The target was a DUF4625 domain-containing protein from Bacteroidaceae. Its site comprised an exposed strand, the loops at either end, and an adjoining patch of neighbouring strands.

Target sequence: MKNYILAIAVLLSGMATSCNKDAEGAVYAESEMAFSFVNSKQVMETGTENTGIVKVPVYRSSRNGEAKVQVVLDEKAVAENVLKLQTPEVTFKDGEPAAYVELNFSLANRSEKKKYVAVLTFKEGTHLSPSAKASTEITIQQK

Starting 68-residue minibinder: QSPYFLFFDLDKGAKVGDKIYSVEYDEKKKKITVYDVDPKDSVDVQHVVGEYIMENGIDLEVVMRLNN

Co-folded model of the target and the binder:
């Protein structure tokens, strides 16, 4: 079992302890942890040649237990090297319905553009809340 | 990043320690702007604004204008 077979509700292992119905149809269990960004958009307006941190809040569907979710910064933003994820994994502590992704930004030697836009998304396959914000936009803007 | 005394109030602003940062809420544009933010407080200001938005369940654009 049962927890085992999980299957049932899914597969066996630990899922039965914290998640869903178990049978084949259990993949629809409501207890499976789901995620969403909080805001669709945030802007950091700063002077030239500056660095700093952007915090992006993320919800989870339950505050019970520890949870983790992976996020991905879009390829163009990675190539521009203005924004960098401190870590692609967001961890929620037991009891906390929200956690933050932190990104570093730097505008050093970036005088050609006044605006840098990045899209942050959940890793493919992430379980999302109903009506979830599956992505969010971060703008670094020069004054 | 050590939160010591933080709160957010649309009329009073965002308080981080002994500093209070001016906040503007534009309901038409669904945007909150925090003005003249000292970079060393930026993480805490972003946190307290994030808590406010989560508590009120509103999708707002959040703008941090650093004073650098």
């Amino acid at each position: 079992m049962k927890n085992y077979i999980l299957a049932i509700a899914v597969l066996l292992s630990g899922m039965a302890t914290s998640c869903n119905k178990d049978a084949e149809g259990a993949v629809y269990a409501e207890s499976e942890m789901a995620f969403s960004f909080v805001n669709s958009k945030q802007v950091m307006e700063t002077g030239t040649e500056n660095t700093g941190i952007v915090k992006v809040p993320v919800y989870r569907s339950s505050r019970n237990g520890e949870a983790k979710v992976q996020v991905v910064l879009d390829e163009k933003a990675v190539a521009e090297n203005v924004l960098k994820l401190q870590t692609p994994e967001v961890t929620f502590k037991d009891g906390e319905p929200a956690a933050y992704v932190e990104l570093n930004f730097s505008l050093a030697n970036r005088s050609e553009k006044k605006k840098y836009v990045a899209v942050l998304t959940f890793k493919e396959g992430t379980h999302l809340s109903p009506s979830a914000k599956a992505s969010t936009e971060i703008t670094i803007q020069q004054k | 990043q050590s939160p010591y005394f933080l709160f957010f109030d649309l009329d009073k602003g965002a308080k981080v320690g002994d500093k209070i940062y001016s906040v503007e809420y534009d309901e038409k544009k669904k945007k909150i702007t925090v003005y003249d933010v000292d970079p060393k407080d930026s993480v805490d200001v972003q946190h307290v604004v994030g808590e406010y938005i989560m508590e009120n369940g509103i999708d707002l654009e959040v703008v941090m204008r650093l004073n650098n």

All structures and outcomes described here were computed, not measured.

The starting binder paired its last strand with the target's Val43 and Glu45 through the backbones of Val62, Met64 and Leu66. Its helix lay alongside, reaching the target's Lys55 and Tyr100. Each design was made from the running best, initially this sequence, and compared with it.

The first design, L60T+L66F, made predicted binding much weaker. The binder's Leu60 had only grazed the target's Asn39 and Lys41, whereas Leu66 had rested against target Met44 and Thr46. A rigid ring may have fitted poorly there, but no reliable pose emerged to separate the two mutations.

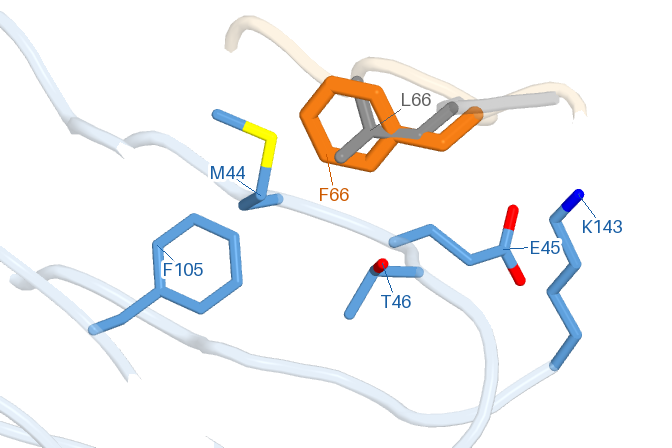
L66F overlaid on the earlier pose, with the old side chain gray, the new one orange, and target residues including Met44, Thr46 and Lys143 blue. Each close-up shows one of several predicted models, with close polar atoms joined by dashes; a bond that most other predictions lack is treated as absent in the text.

With Q1R+E61W, the modelled interaction weakened sharply. The binder's terminal Gln1 had made no lasting contact, while Glu61 had lain against the target's Lys41 and Val43. Tryptophan was perhaps too bulky for that strand position, though the variant could not be placed with confidence.

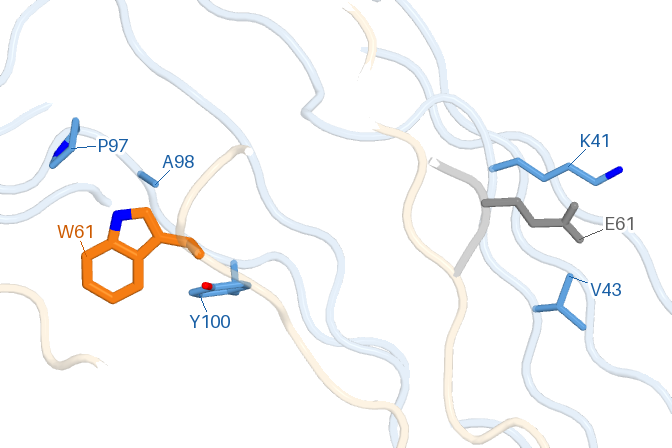
E61W on the earlier pose, beside target Lys41, Val43 and Tyr100.

Q1N+I53V gave far weaker predicted binding. The binder's Gln1 had no steady partner, and its helix residue Ile53 had merely brushed target Val38 and Tyr59. Such sparse contacts did not explain why two mild substitutions left the pose uncertain.

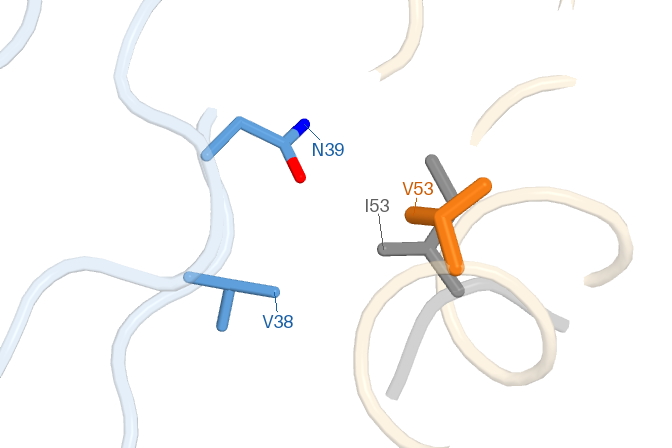
I53V on the earlier pose, near target Val38 and Asn39.

After M64H+N68D, predicted binding was much weaker, with no dependable pose. The binder's Met64 had leaned on target Met44, and Asn68 had hydrogen-bonded to the target's Thr46, Asn50 and Gly47 backbone. Histidine is more polar than methionine, and aspartate lacks asparagine's side-chain hydrogen-bond donor, so either could have contributed.

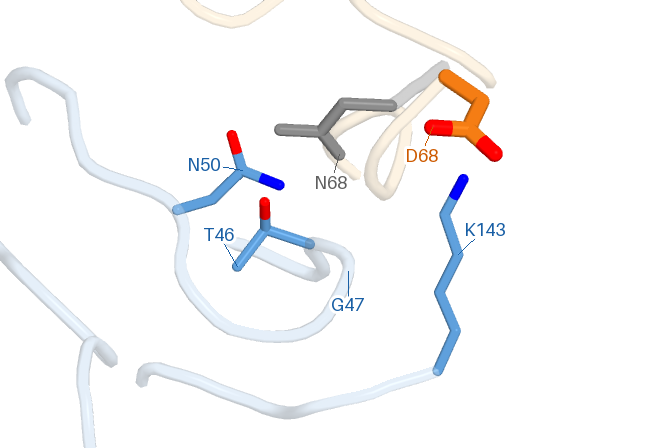
N68D on the earlier pose, with target Thr46, Gly47, Asn50 and Lys143.

Q46R+V63I greatly weakened the modelled interaction. From the binder's helix, Gln46 had hydrogen-bonded to the backbone of target Ile53 and Lys55, while the strand's Val63 had touched target Val43. Arginine probably could not reproduce the amide's bonding geometry, but the pose was unresolved and isoleucine's role remained open.

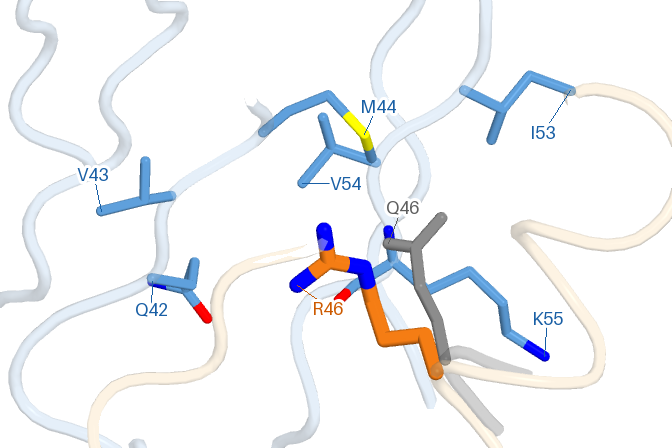
Q46R on the earlier pose, near target Ile53, Val54 and Lys55.

Predicted binding was far weaker for S42N+E61I+R65S. The binder's Ser42 had skimmed target Met44 and Ile53, Glu61 had contacted target Lys41 and Val43, and Arg65 had formed a salt bridge with target Glu45. Serine could not keep that charge pair, one plausible reason why no convincing complex formed.

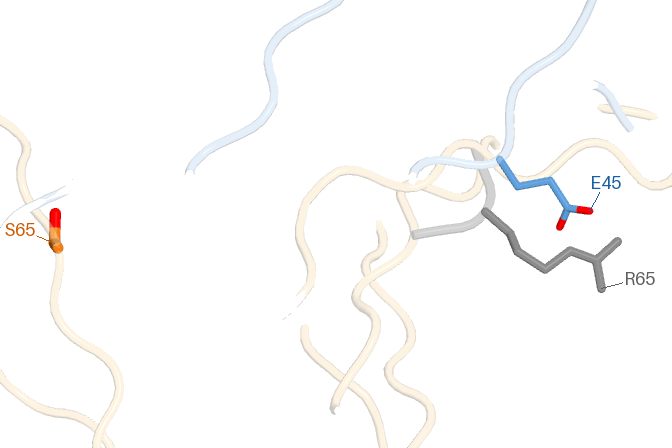
R65S on the earlier pose, beside target Glu45.

L66R+N68R left the modelled interaction much weaker and the binder's placement unclear. Its Leu66 had offered a nonpolar surface to target Met44 and Thr46, and Asn68 had bonded to the adjoining target loop. Long, positive side chains may have suited neither role, especially near the target's Lys143.

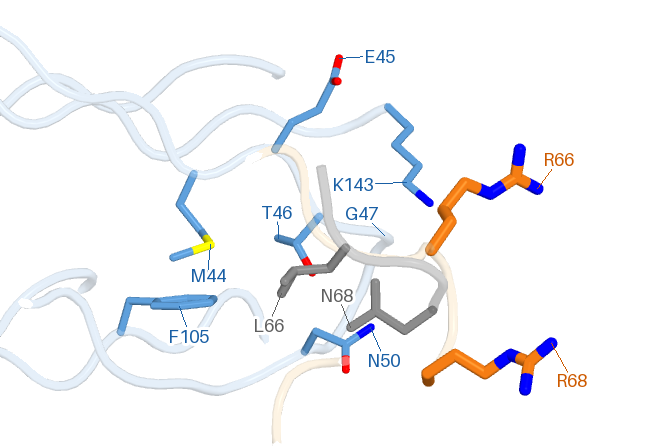
L66R+N68R on the earlier pose, with target Met44, Thr46, Asn50 and Lys143.

For E51D+M54D, predicted binding weakened steeply. On the binder's helix, Glu51 had hydrogen-bonded to target Tyr100, and Met54 had covered the target's Val38, Tyr59, Ala98 and Tyr100. No trustworthy pose remained, but aspartate plausibly fell short at the first position and brought charge onto a largely nonpolar patch at the second.

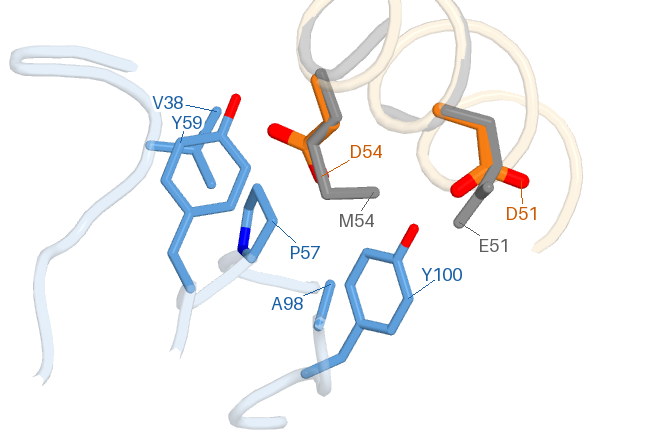
E51D+M54D on the earlier pose, with target Val38, Tyr59, Ala98 and Tyr100.

S2P+G50S made predicted binding stronger and became the running best. Binder position 2 had no steady contact before or after. In the helix, Gly50 had scarcely reached target Tyr100, whereas Ser50 sat against both that ring and target Pro57. Filling a small gap seemed the likelier explanation, although proline's effect was not tested separately.

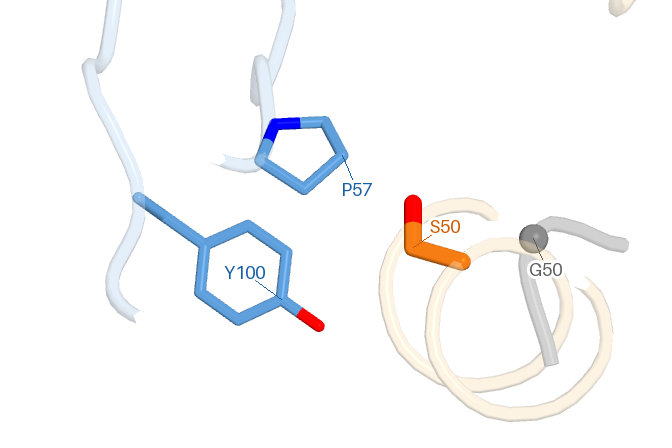
G50S beside target Pro57 and Tyr100.

With V43E+M64I added, the modelled interaction got stronger, and both mutations were kept. The binder's Glu43 retained valine's contacts with target Ile53 and Lys55, its charge perhaps suiting the lysine despite target Glu102 nearby. Ile64 preserved the strand pairing and the contact with target Met44, and its branched shape generally favors strands. The pose shifted, and the binder's Gln46 now also reached that methionine.

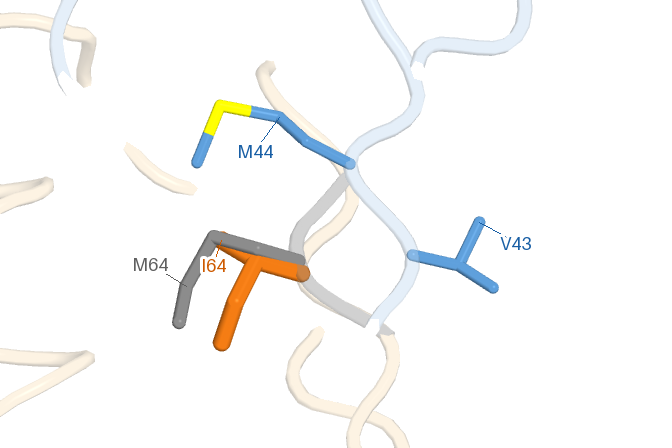
M64I beside target Val43 and Met44.

E43I+I64M weakened predicted binding. Binder position 43 still touched target Ile53 and Lys55, and position 64 kept its partners, but Gln46 lost contact with target Met44. Removing the like charge near target Glu102 thus brought no net benefit when combined with the return to methionine.

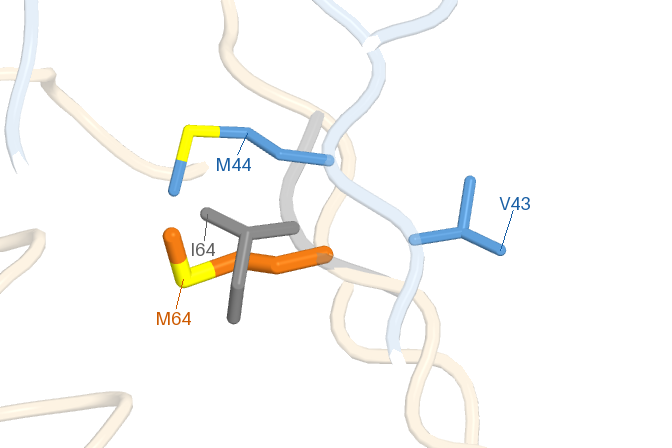
I64M beside target Val43 and Met44.

F5H+I20L+I53M strengthened the modelled interaction, giving a new running best. Binder positions 5 and 20 made no persistent target contact in either form. Where Ile53 had only brushed the surface, Met53 settled against target Val38 and Asn39, and the binder's Asp59 gained contact with that asparagine. Methionine's longer reach may have helped, though the three mutations were not separated.

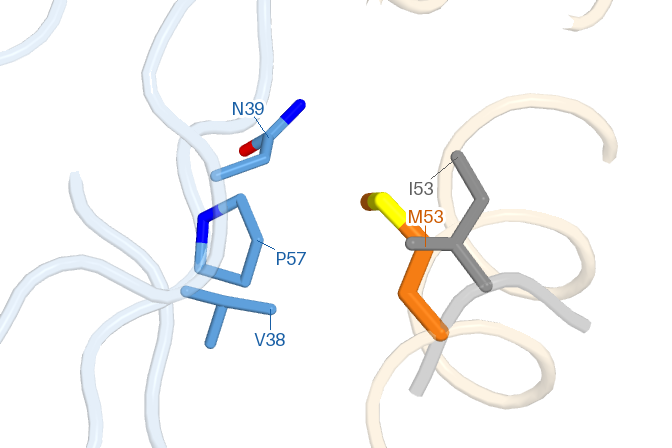
I53M with target Val38, Asn39 and Pro57.

Predicted binding became much weaker with M54A+E55D+R65E, and no reliable pose was found. The binder's Glu55 had lacked a steady partner, but alanine removed most of the side chain covering target Val38, Tyr59 and Ala98. Replacing Arg65 also turned a salt bridge with target Glu45 into a likely repulsion. Either loss might have sufficed.

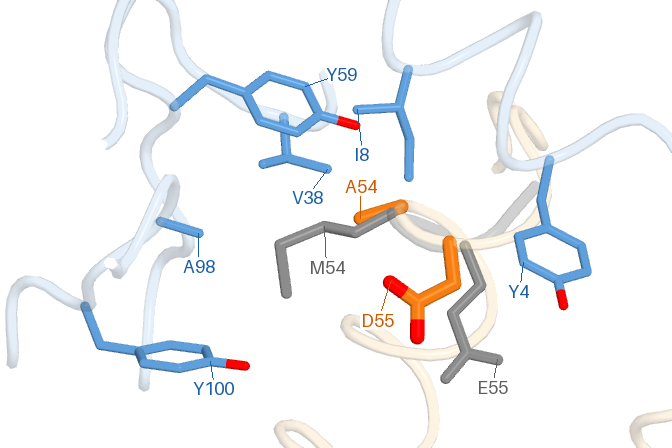
M54A+E55D on the earlier pose, with target Val38, Tyr59, Ala98 and Tyr100.

Q46R+V63E produced a far weaker modelled interaction and an unsettled pose. The binder gave up the glutamine that bonded to the backbone of target Ile53 and Lys55, and gained a charge where Val63 had met target Val43. Both designs containing Arg46 fared badly, implicating it without isolating it.

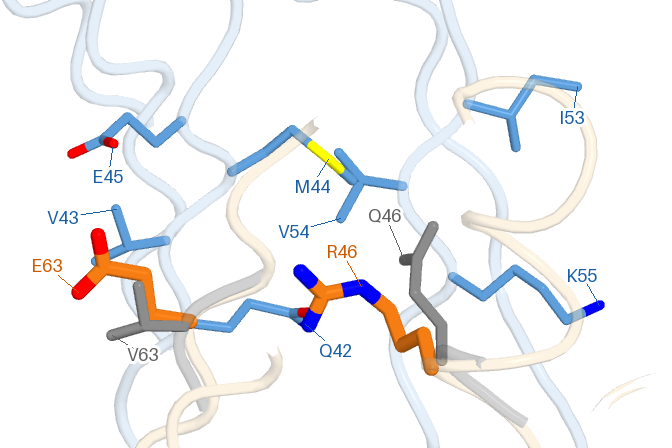
Q46R+V63E on the earlier pose, with target Val43, Met44, Ile53 and Lys55.

N56V+I64Y left predicted binding about the same, so the running best stood. Binder helix position 56 remained without steady contact, and Tyr64 kept the backbone pairing and contact with target Met44, suggesting room for a ring. Elsewhere, Met53 left target Val38, Asp59 lost its salt bridge to target Lys133, and Asn68 lost its bond to target Lys143. The contacts did not show what offset these losses.

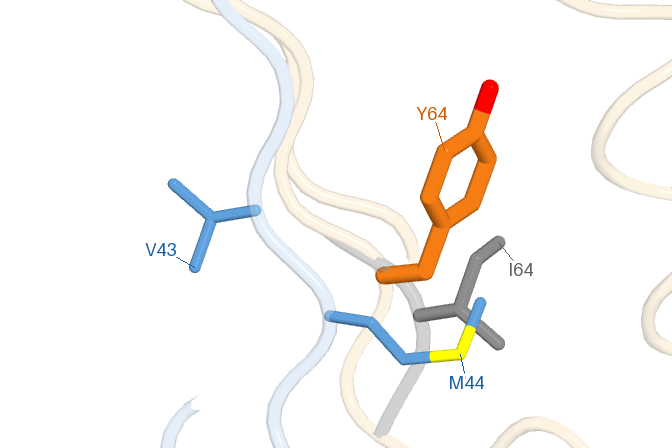
I64Y beside target Val43 and Met44.

Under S42T+E43P, the modelled interaction got weaker. The binder's Thr42 met target Met44 more fully than serine had, but Pro43 lost target Ile53 and hardly reached Lys55. The binder's Gln46 and Ile64 both left target Met44, and Gln46 lost its bond to the target's Ile53 backbone. Proline may have disturbed the helix, or threonine may have displaced its neighbours.

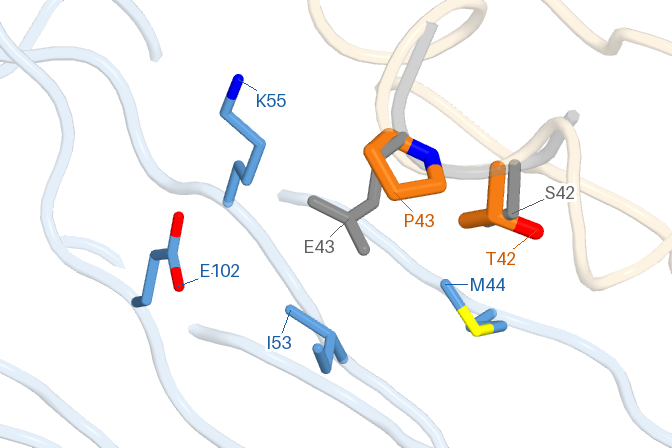
S42T+E43P with target Met44, Ile53, Lys55 and Glu102.

The best design overall carried S2P+F5H+I20L+V43E+G50S+I53M+M64I, with a confidently modelled interface and far stronger predicted binding than the start.

Final sequence: QPPYHLFFDLDKGAKVGDKLYSVEYDEKKKKITVYDVDPKDSEDVQHVVSEYMMENGIDLEVVIRLNN

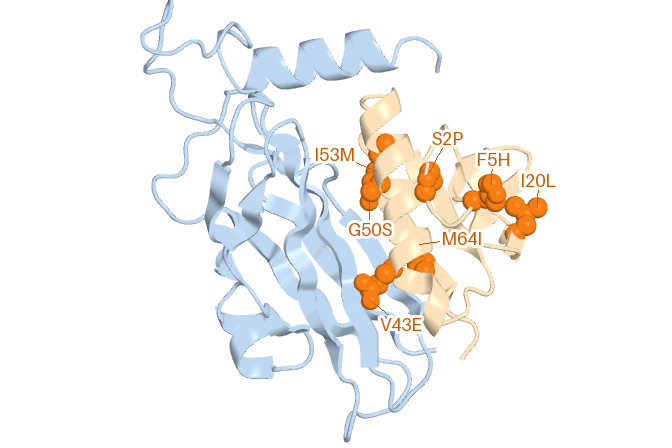
The whole final complex, with the target pale blue, the binder pale orange, and side chains differing from the start as orange spheres.

The predictions favored a binder strand paired with the target's Lys41, Val43 and Glu45 through the backbones of positions 62, 64 and 66. The best version kept nonpolar Val63 and Leu66, Glu61 against target Lys41, and Arg65 opposite target Glu45. Position 64 held isoleucine, though tyrosine appeared tolerable. At either end, the binder's polar Asp59 and Asn68 bonded to target loops.

On the binder's helix, the predictions favored Gln46 for bonding to the target backbone, Glu43 beside target Lys55, a small Ser50 against target Pro57 and Tyr100, and methionines at 53 and 54 around target Val38. They disfavored designs with arginine at 46, proline at 43, short side chains at 54, phenylalanine or arginine at 66, or replacements for Glu61, Arg65 or Asn68. Because every design changed several residues together, these preferences remained inferences from combinations.